# Reshaping a helical minibinder against an SMI1/KNR4 family protein

A methionine in a loop of the target, a bacterial SMI1/KNR4 family protein, lay against a cluster of hydrophobic side chains from the starting minibinder. The rest of the site mixed aromatic rings with acidic residues and faced both binder helices. The structures and binding outcomes described here were all computed, and none came from experiment.

Target sequence: MYSRLHNDNIGSVSSGTMRPEDLIPAFLWELEHQSKLLKGHKGLIEEINTRMESDEYYETEDADYDLEALFDALNEYCMPYFYFGAHPGDGADFGYWLCEDFKYNFDGLKVDDLSDIPTGYTGEVLQVNDHGNMTLYYCSLGRLYEIWSIV

Starting binder: MELTAAELELLIEFLEAELEEVKAQVKEGMREYIKAFRQGPSNSPESQAAERRYLGYASAFRTIFYQLFRARRRLARA

Predicted structure:
Amino acid sequence: MYSRLHNDNIGSVSSGTMRPEDLIPAFLWELEHQSKLLKGHKGLIEEINTRMESDEYYETEDADYDLEALFDALNEYCMPYFYFGAHPGDGADFGYWLCEDFKYNFDGLKVDDLSDIPTGYTGEVLQVNDHGNMTLYYCSLGRLYEIWSIV
Amino acid sequence: MELTAAELELLIEFLEAELEEVKAQVKEGMREYIKAFRQGPSNSPESQAAERRYLGYASAFRTIFYQLFRARRRLARA
């Protein structure tokens, strides 16, 4: 098990269904379990939980708006260069994914070996090892601070 | 040629407006795909067409979302 808690927002949150009856509880649960809720999101959770008490909730326009609000809310919790939404190849697989353009348009330093970082470099460093694992760092004053790591 | 901080601020404002437009398209596509999913088999031509439209909107969203995030990171370094 990796010891890093900063990777909690990666991968699938809901898959195999486009039913609001499945999507809304999954997105709501994901939002409820963020380590620190951003302003307004506790209220959003309470409002949705209240509306969900109605047997007809999923037939209403409110469910449509709530799903959209949850989509917007979860996009505020993404790790740097990630988005929340559909997987590029599967419209029913919602999660936190690395933006495709990042792989080709990263502005910082790319290295396969951390020893290749120039002395005095300050900025972001993306390490991609021989297995395709990616680790994003911030480098300052000769020190590396891990931002995230993915396999 | 790098953008100045002032140019980055203008780019960010533009991308923020574009993001709101593309988010609306994604939300519309999502509603249409949900509707198709409820009304037919997941592998029907209608469901697959709805998925393709939705994925197209989602692709546009991801492009703008990334460009905005990138512009904000550049401004923070300026």

Each mutant was made from the baseline, the best design so far, and compared with it. Substitutions always refer to the binder.

## 1. R62H/F65Y

For the R62H/F65Y mutant, predicted binding strength fell sharply. In helix 2, Arg62 had lain against target Tyr83 and Pro88 and formed a salt bridge with Glu100, while Phe65 also touched Tyr83. The mutant had no reliable pose. Histidine is shorter than arginine and mostly neutral, so it may have forfeited the salt bridge, though the new hydroxyl at 65 could also have interfered.

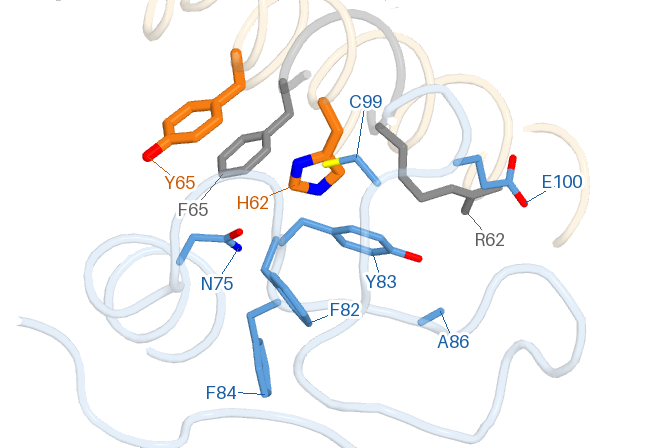
R62H/F65Y near target Tyr83 and Glu100, with old side chains in gray, new ones in orange and target residues in blue. Here and below, any dashes link polar atoms that lie close in one sampled model; only those that persist from model to model count as bonds in the text.

## 2. R74K/R77Y

Modeling suggested that, upon R74K/R77Y, the binder gained affinity. Near the end of helix 2, Lys74 preserved the salt bridge to target Asp107, although binder Arg70 lost its own. Arg77 had only grazed the target, whereas Tyr77 packed against target Glu124 and Tyr138 and hydrogen-bonded to Glu124. This added surface was the likelier source of the gain. Both substitutions were carried forward.

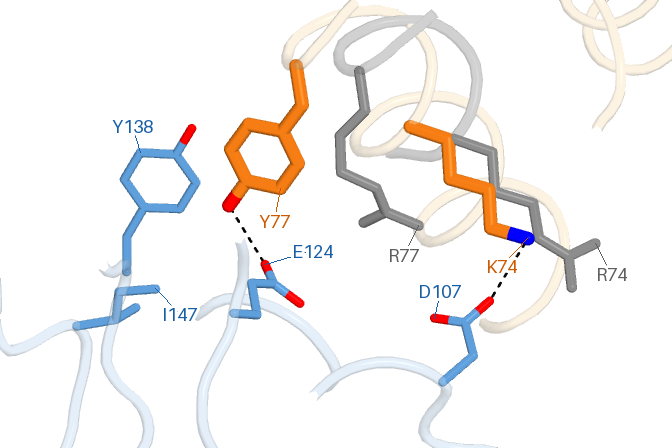
R74K/R77Y beside target Asp107, Glu124 and Tyr138.

## 3. K27Y/A58N

Set against the baseline, K27Y/A58N was predicted to bind more tightly. In helix 1, Lys27 had touched target Glu68 and paired with Asp72. Tyr27 traded that salt bridge for a hydrogen bond and spread its ring over Glu68, Phe71 and Asp72. In helix 2, Asn58 reached the backbone of target Ala86 with a hydrogen bond, where alanine had made no steady contact. Either could have helped, and both joined the baseline.

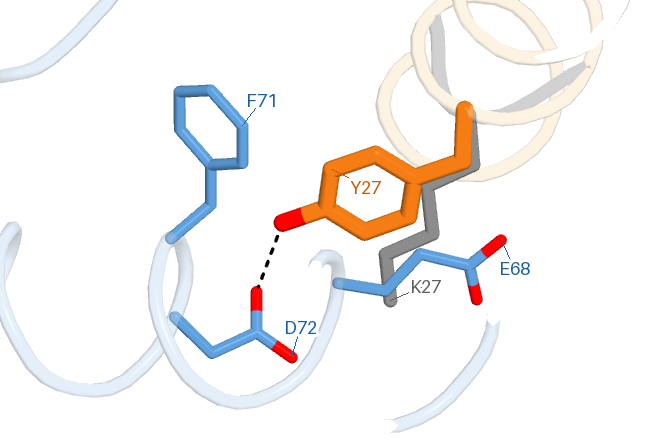
K27Y beside target Glu68, Phe71 and Asp72.

## 4. Y27R/Y54K

With Y27R/Y54K, computed binding strength dropped steeply, and no dependable pose emerged. Besides removing the ring at 27, the mutant lost Tyr54 of helix 2, which had covered target Ala86, Gly91 and Phe94. A charged lysine probably suited that nonpolar patch poorly. The baseline stood.

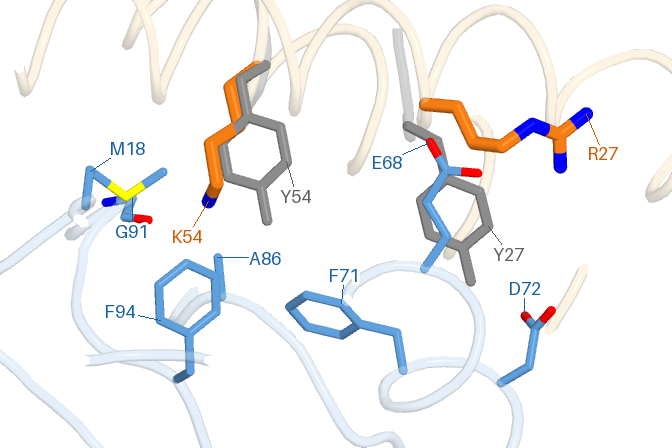
Y27R/Y54K laid onto the earlier pose, near target Phe71, Asp72, Ala86 and Phe94.

## 5. L55Y/F61L

Modeling indicated that L55Y/F61L cost the binder affinity. In helix 2, Leu55 had packed against target Gly91, and Tyr55 hydrogen-bonded to its backbone instead. Leu61 lost the contact that Phe61 had made with target Tyr83, and binder Met30 shifted away from target Leu67 and Phe71. The new hydrogen bond apparently did not repay the lost packing, and the mutant was dropped.

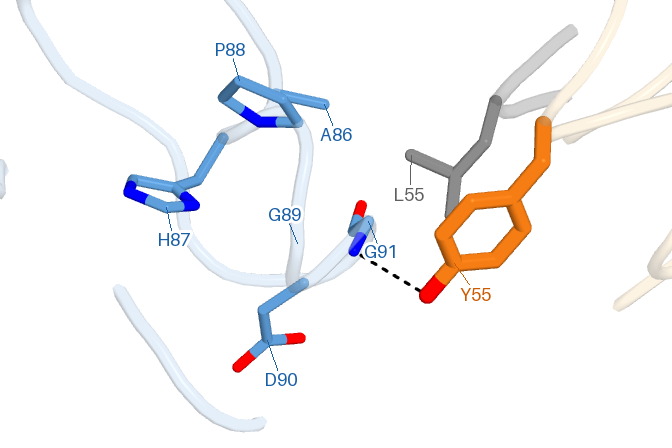
L55Y beside the target segment from Ala86 to Gly91.

## 6. N58S/R73W

The N58S/R73W mutant and the baseline were predicted to bind about equally. Ser58 only brushed target Ala86, losing the hydrogen bond. In helix 2, Trp73 gave up arginine's salt bridge to target Glu124 and contact with Tyr81, but kept Pro80 and reached Tyr2. Binder Tyr77 also let go of Glu124. New packing may have offset these losses, and the baseline was kept.

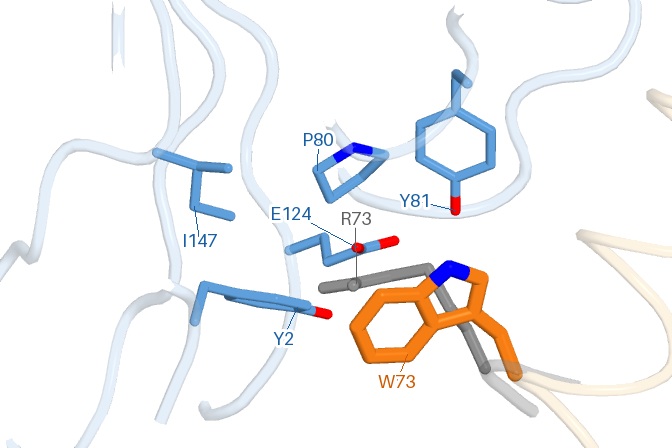
R73W among target Tyr2, Pro80, Tyr81 and Glu124.

## 7. R31Y/R38K

For R31Y/R38K, expected binding strength shrank greatly, and the binder could not be placed with confidence. In helix 1, Arg31 had touched target Asp64 and paired with Glu68, while Arg38 paired with Glu21. Tyrosine removed one charge and lysine shortened the reach of the other, plausibly loosening the hold on these acids. Neither was kept.

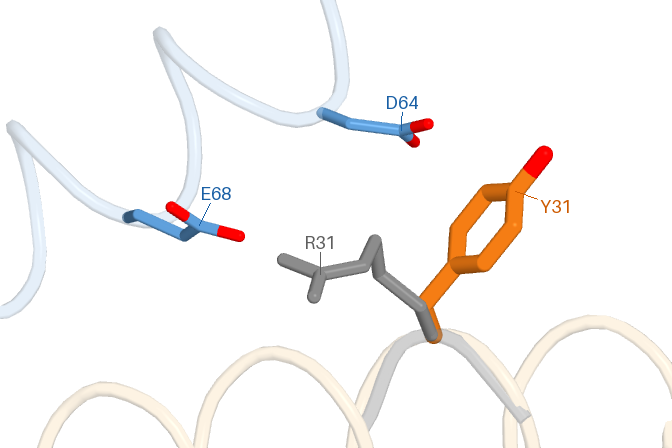
R31Y laid onto the earlier pose, beside target Asp64 and Glu68.

## 8. I34R/Y77R

Upon I34R/Y77R, the modeled binder lost much of its affinity. In helix 1, Arg34 retained isoleucine's contacts with target Met18 and Pro20 and even added a salt bridge to Asp64. However, Arg77 had no steady partner, and binder Met30, Phe37 and Glu51 each lost packing. Removing the Tyr77 ring and putting a charge on a nonpolar patch may both have hurt. The baseline stayed.

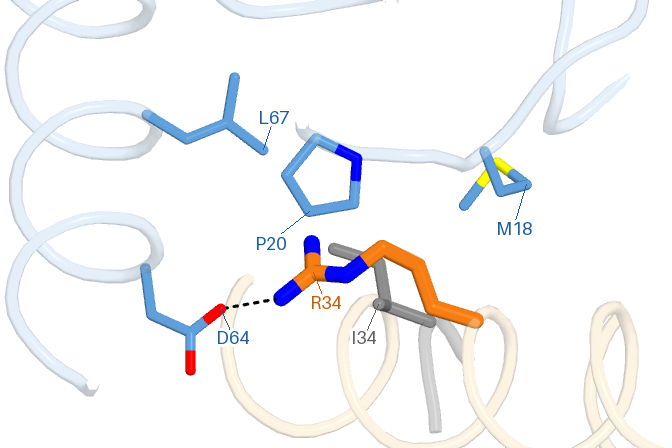
I34R among target Met18, Pro20 and Asp64.

## 9. Y27H/I34L

Next to the baseline, Y27H/I34L was predicted to bind far more weakly. The smaller His27 ring touched only target Glu68, giving up Phe71 and Asp72. Leu34 still met target Met18 and Pro20 and added Arg19, but its binder neighbor Phe37 lost Thr17 and Arg19. Even conservative substitutions seemed able to upset the fit of helix 1, and both were discarded.

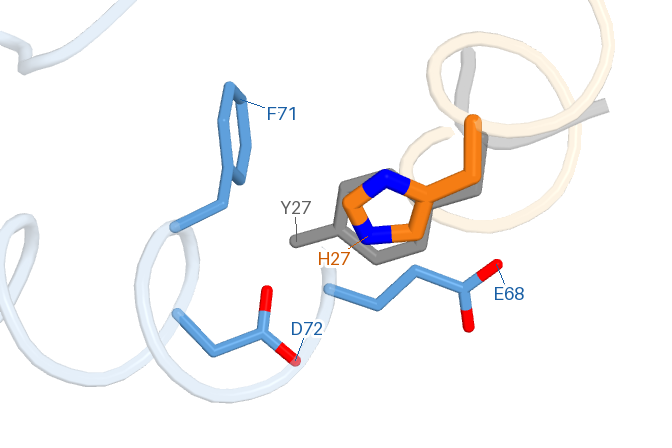
Y27H beside target Glu68, Phe71 and Asp72.

## 10. E51D/K74Y

For E51D/K74Y, predicted binding weakened drastically, leaving no trustworthy pose. In helix 2, Glu51 had packed against target Gly91 and hydrogen-bonded to its backbone, despite the like charge of nearby Asp90. Aspartate may have been too short to do so, and Tyr74 could not replace lysine's salt bridge to target Asp107. The baseline was unchanged.

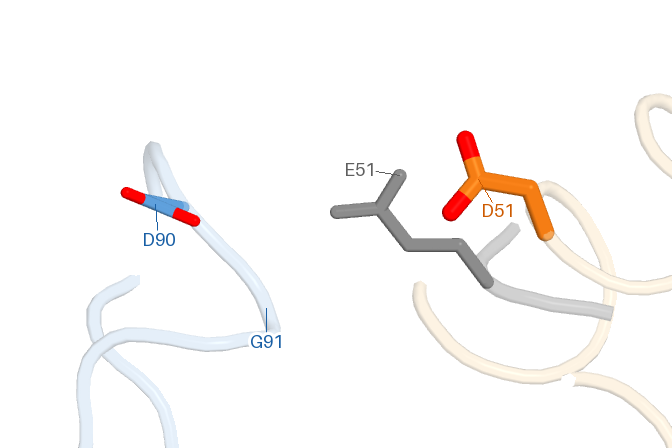
E51D beside target Asp90 and Gly91.

## 11. F69D/R73H

Modeling suggested a large loss of affinity upon F69D/R73H. Phe69 and Arg73 of helix 2 had both rested on target Pro80 and Tyr81, with Arg73 also bridging to Glu124. Neither replacement held a steady contact, and the binder shifted its pose. Aspartate was probably a poor match for those rings on an already acidic surface. The mutant was set aside.

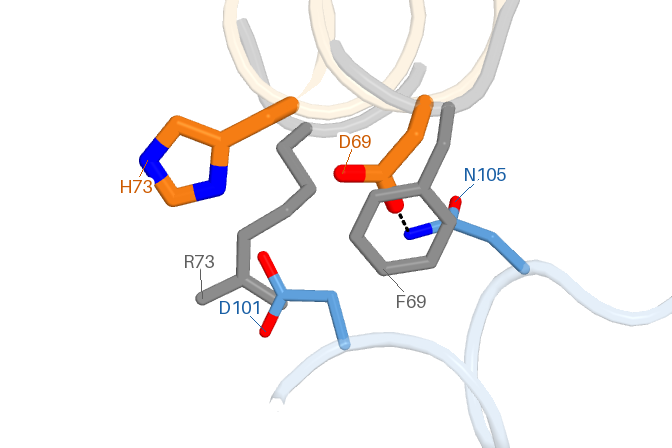
F69D/R73H with the old binder laid onto the new pose, near target Asp101 and Asn105.

## 12. E51K/Y66H

Compared with the baseline, E51K/Y66H was expected to bind much more weakly and had no convincing pose. Tyr66 of helix 2 had nestled among target Tyr81, Cys99, Asp101, Phe102 and Asn105, hydrogen-bonding to the backbone of Asn105 and Phe106. Histidine likely could not span that space. Lys51 might have complemented target Asp90, but it displaced the glutamate that bonded to Gly91. Neither was retained.

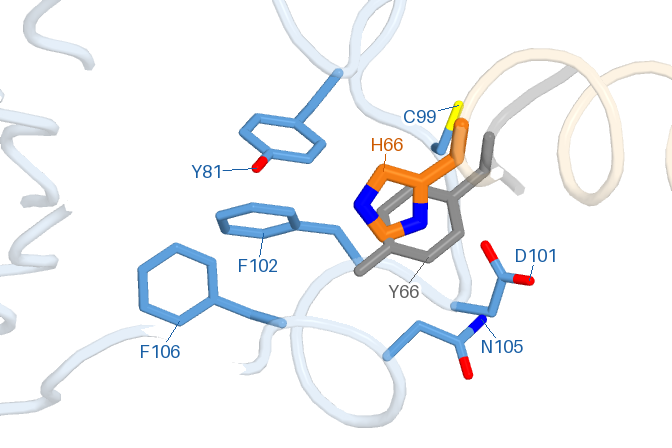
Y66H among target Tyr81, Phe102, Asn105 and Phe106.

## 13. K23I/R62W

With K23I/R62W, computed binding strength plunged, and the pose was again uncertain. The substitutions removed the salt bridges from Lys23 in helix 1 to target Asp72 and from Arg62 to target Glu100. As with histidine earlier, a ring at 62 could not supply arginine's charge, although that substitution was never tested alone. The baseline remained.

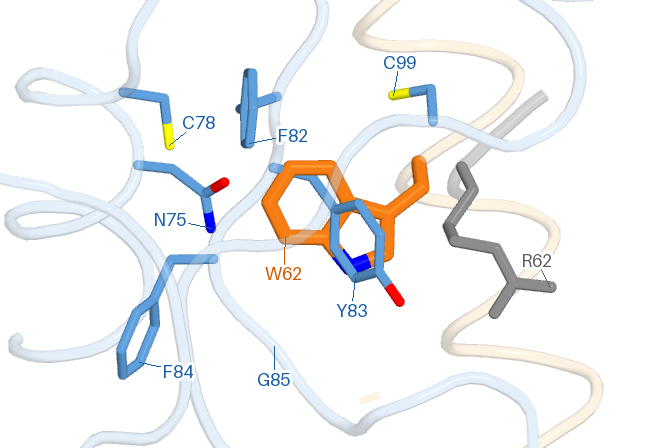
R62W laid onto the earlier pose, near target Asn75, Tyr83 and Cys99.

## 14. F69Y/R70E

Modeling suggested that the binder roughly retained its affinity upon F69Y/R70E. Tyr69 covered target Pro80 and Tyr81 as phenylalanine had. In helix 2, Glu70 lost arginine's hydrogen bond to the backbone of target Asn105 and put a like charge near Asp107. Binder Arg73 picked up a salt bridge to Asp107, perhaps cushioning the charge reversal. The mutant was not adopted.

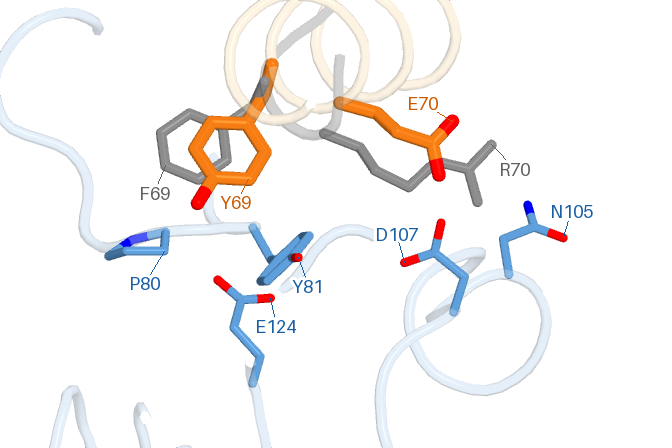
F69Y/R70E near target Pro80, Tyr81, Asn105 and Asp107.

## 15. Y27W/F69L

The Y27W/F69L mutant was predicted to bind about as well as the baseline. Trp27 kept target Glu68 but exchanged Phe71 and Asp72 for Asp64 and Leu67. Leu69 kept target Tyr81 and lost Pro80. A broad ring at 27 apparently could serve without tyrosine's hydrogen bond, but the baseline stayed.

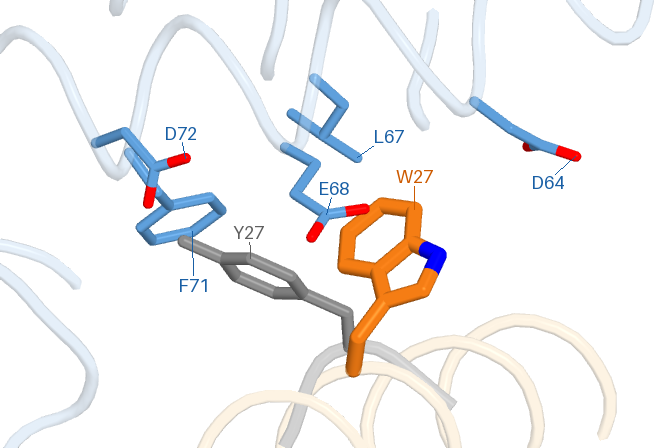
Y27W among target Asp64, Leu67, Glu68 and Phe71.

## 16. F61W/F69T

For F61W/F69T, predicted binding strength grew. Trp61 kept the contact with target Tyr83 and extended to Asn75, while the small Thr69 touched only Tyr81. Binder Lys23 gained packing against target Asp72, and Asn58 lost its hydrogen bond. The larger ring at 61 was the more plausible contributor, though it was not isolated. Both substitutions entered the baseline.

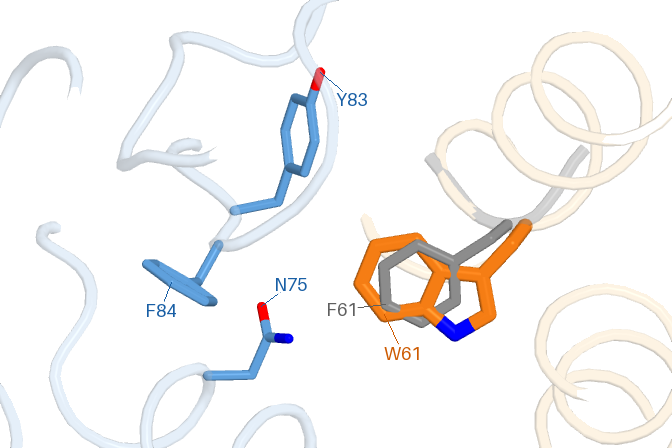
F61W beside target Asn75 and Tyr83.

## 17. I34S/E51D

Upon I34S/E51D, the modeled binder lost affinity. Ser34 touched target Met18 and hydrogen-bonded to its backbone but no longer reached Pro20. Asp51 made no steady contact, and binder Tyr54 took up a hydrogen bond to the backbone of target Gly91. Both shorter side chains seemed to give up useful packing, and neither was kept.

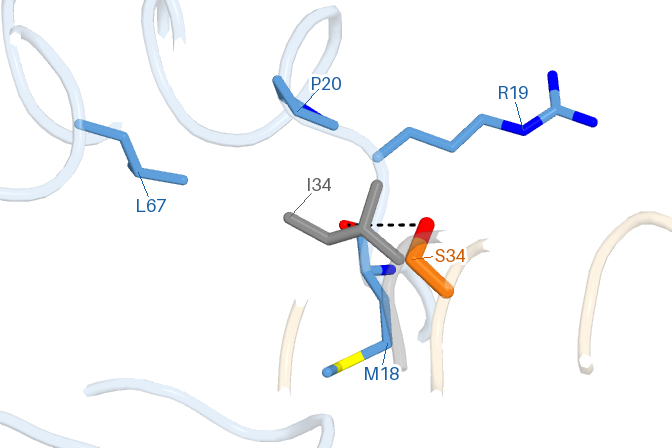
I34S beside target Met18 and Pro20.

## 18. R70A/Y77L

Against the baseline, R70A/Y77L was predicted to bind far more weakly, with no credible pose. Alanine could not reproduce the bonds from Arg70 to target Asn105 and Asp107, and leucine lacked the ring and hydroxyl that Tyr77 had presented to target Glu124 and Tyr138. Since an earlier baseline had tolerated glutamate at 70, suspicion fell more on position 77. The baseline held.

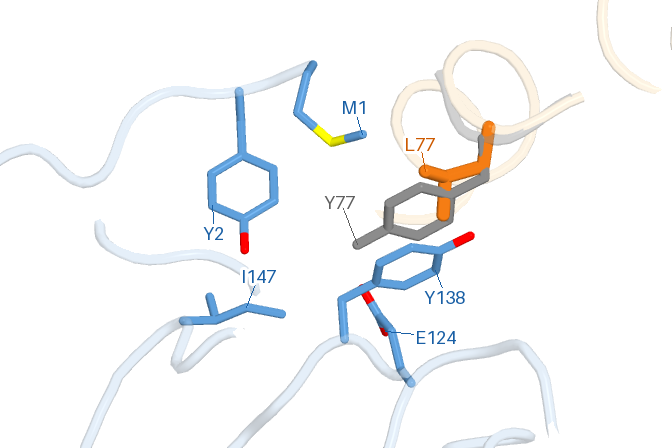
Y77L laid onto the earlier pose, near target Glu124 and Tyr138.

## What the predictions favor

The best design was mutant 16, carrying K27Y/A58N/F61W/F69T/R74K/R77Y. It had a confidently modeled interface and was predicted to bind far better than the start.

Final binder: MELTAAELELLIEFLEAELEEVKAQVYEGMREYIKAFRQGPSNSPESQAAERRYLGYNSAWRTIFYQLTRARRKLAYA

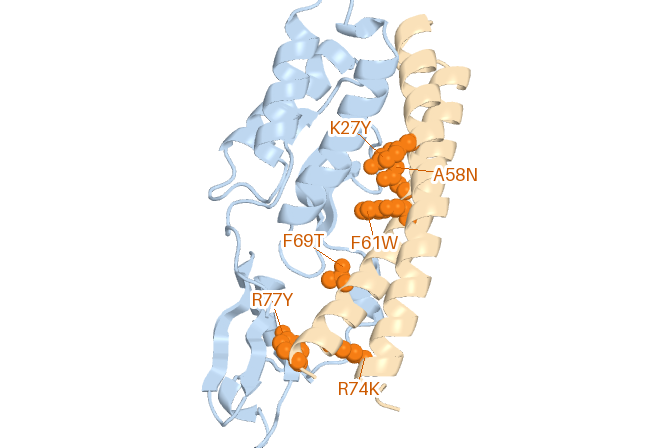
The final complex, with the target in pale blue, the binder in pale orange and side chains that differ from the start as orange spheres.

Because substitutions came in pairs, preferences at single positions remained inferences. The predictions favored large aromatic side chains on the binder: tyrosine or tryptophan at 27 along the target helix bearing Glu68, tryptophan at 61 against target Asn75 and Tyr83, and tyrosine at 77 against target Glu124 and Tyr138. They also favored keeping Tyr54 over target Phe94, Tyr66 between target Tyr81 and Phe102, Ile34 on target Met18 and Pro20, and Glu51 within reach of target Gly91.

Around these, the models favored positive charges facing the target's acids, with Lys23 at Asp72, Arg31 at Glu68, Arg38 at Glu21, Arg62 at Glu100 and a basic residue at 74 near Asp107. Binder positions 58, 69, 70 and 73 tolerated some variation, with 69 accepting several uncharged side chains. The changes to avoid were histidine in place of the tyrosines, new charges on nonpolar patches, and trading broad packing for a lone hydrogen bond.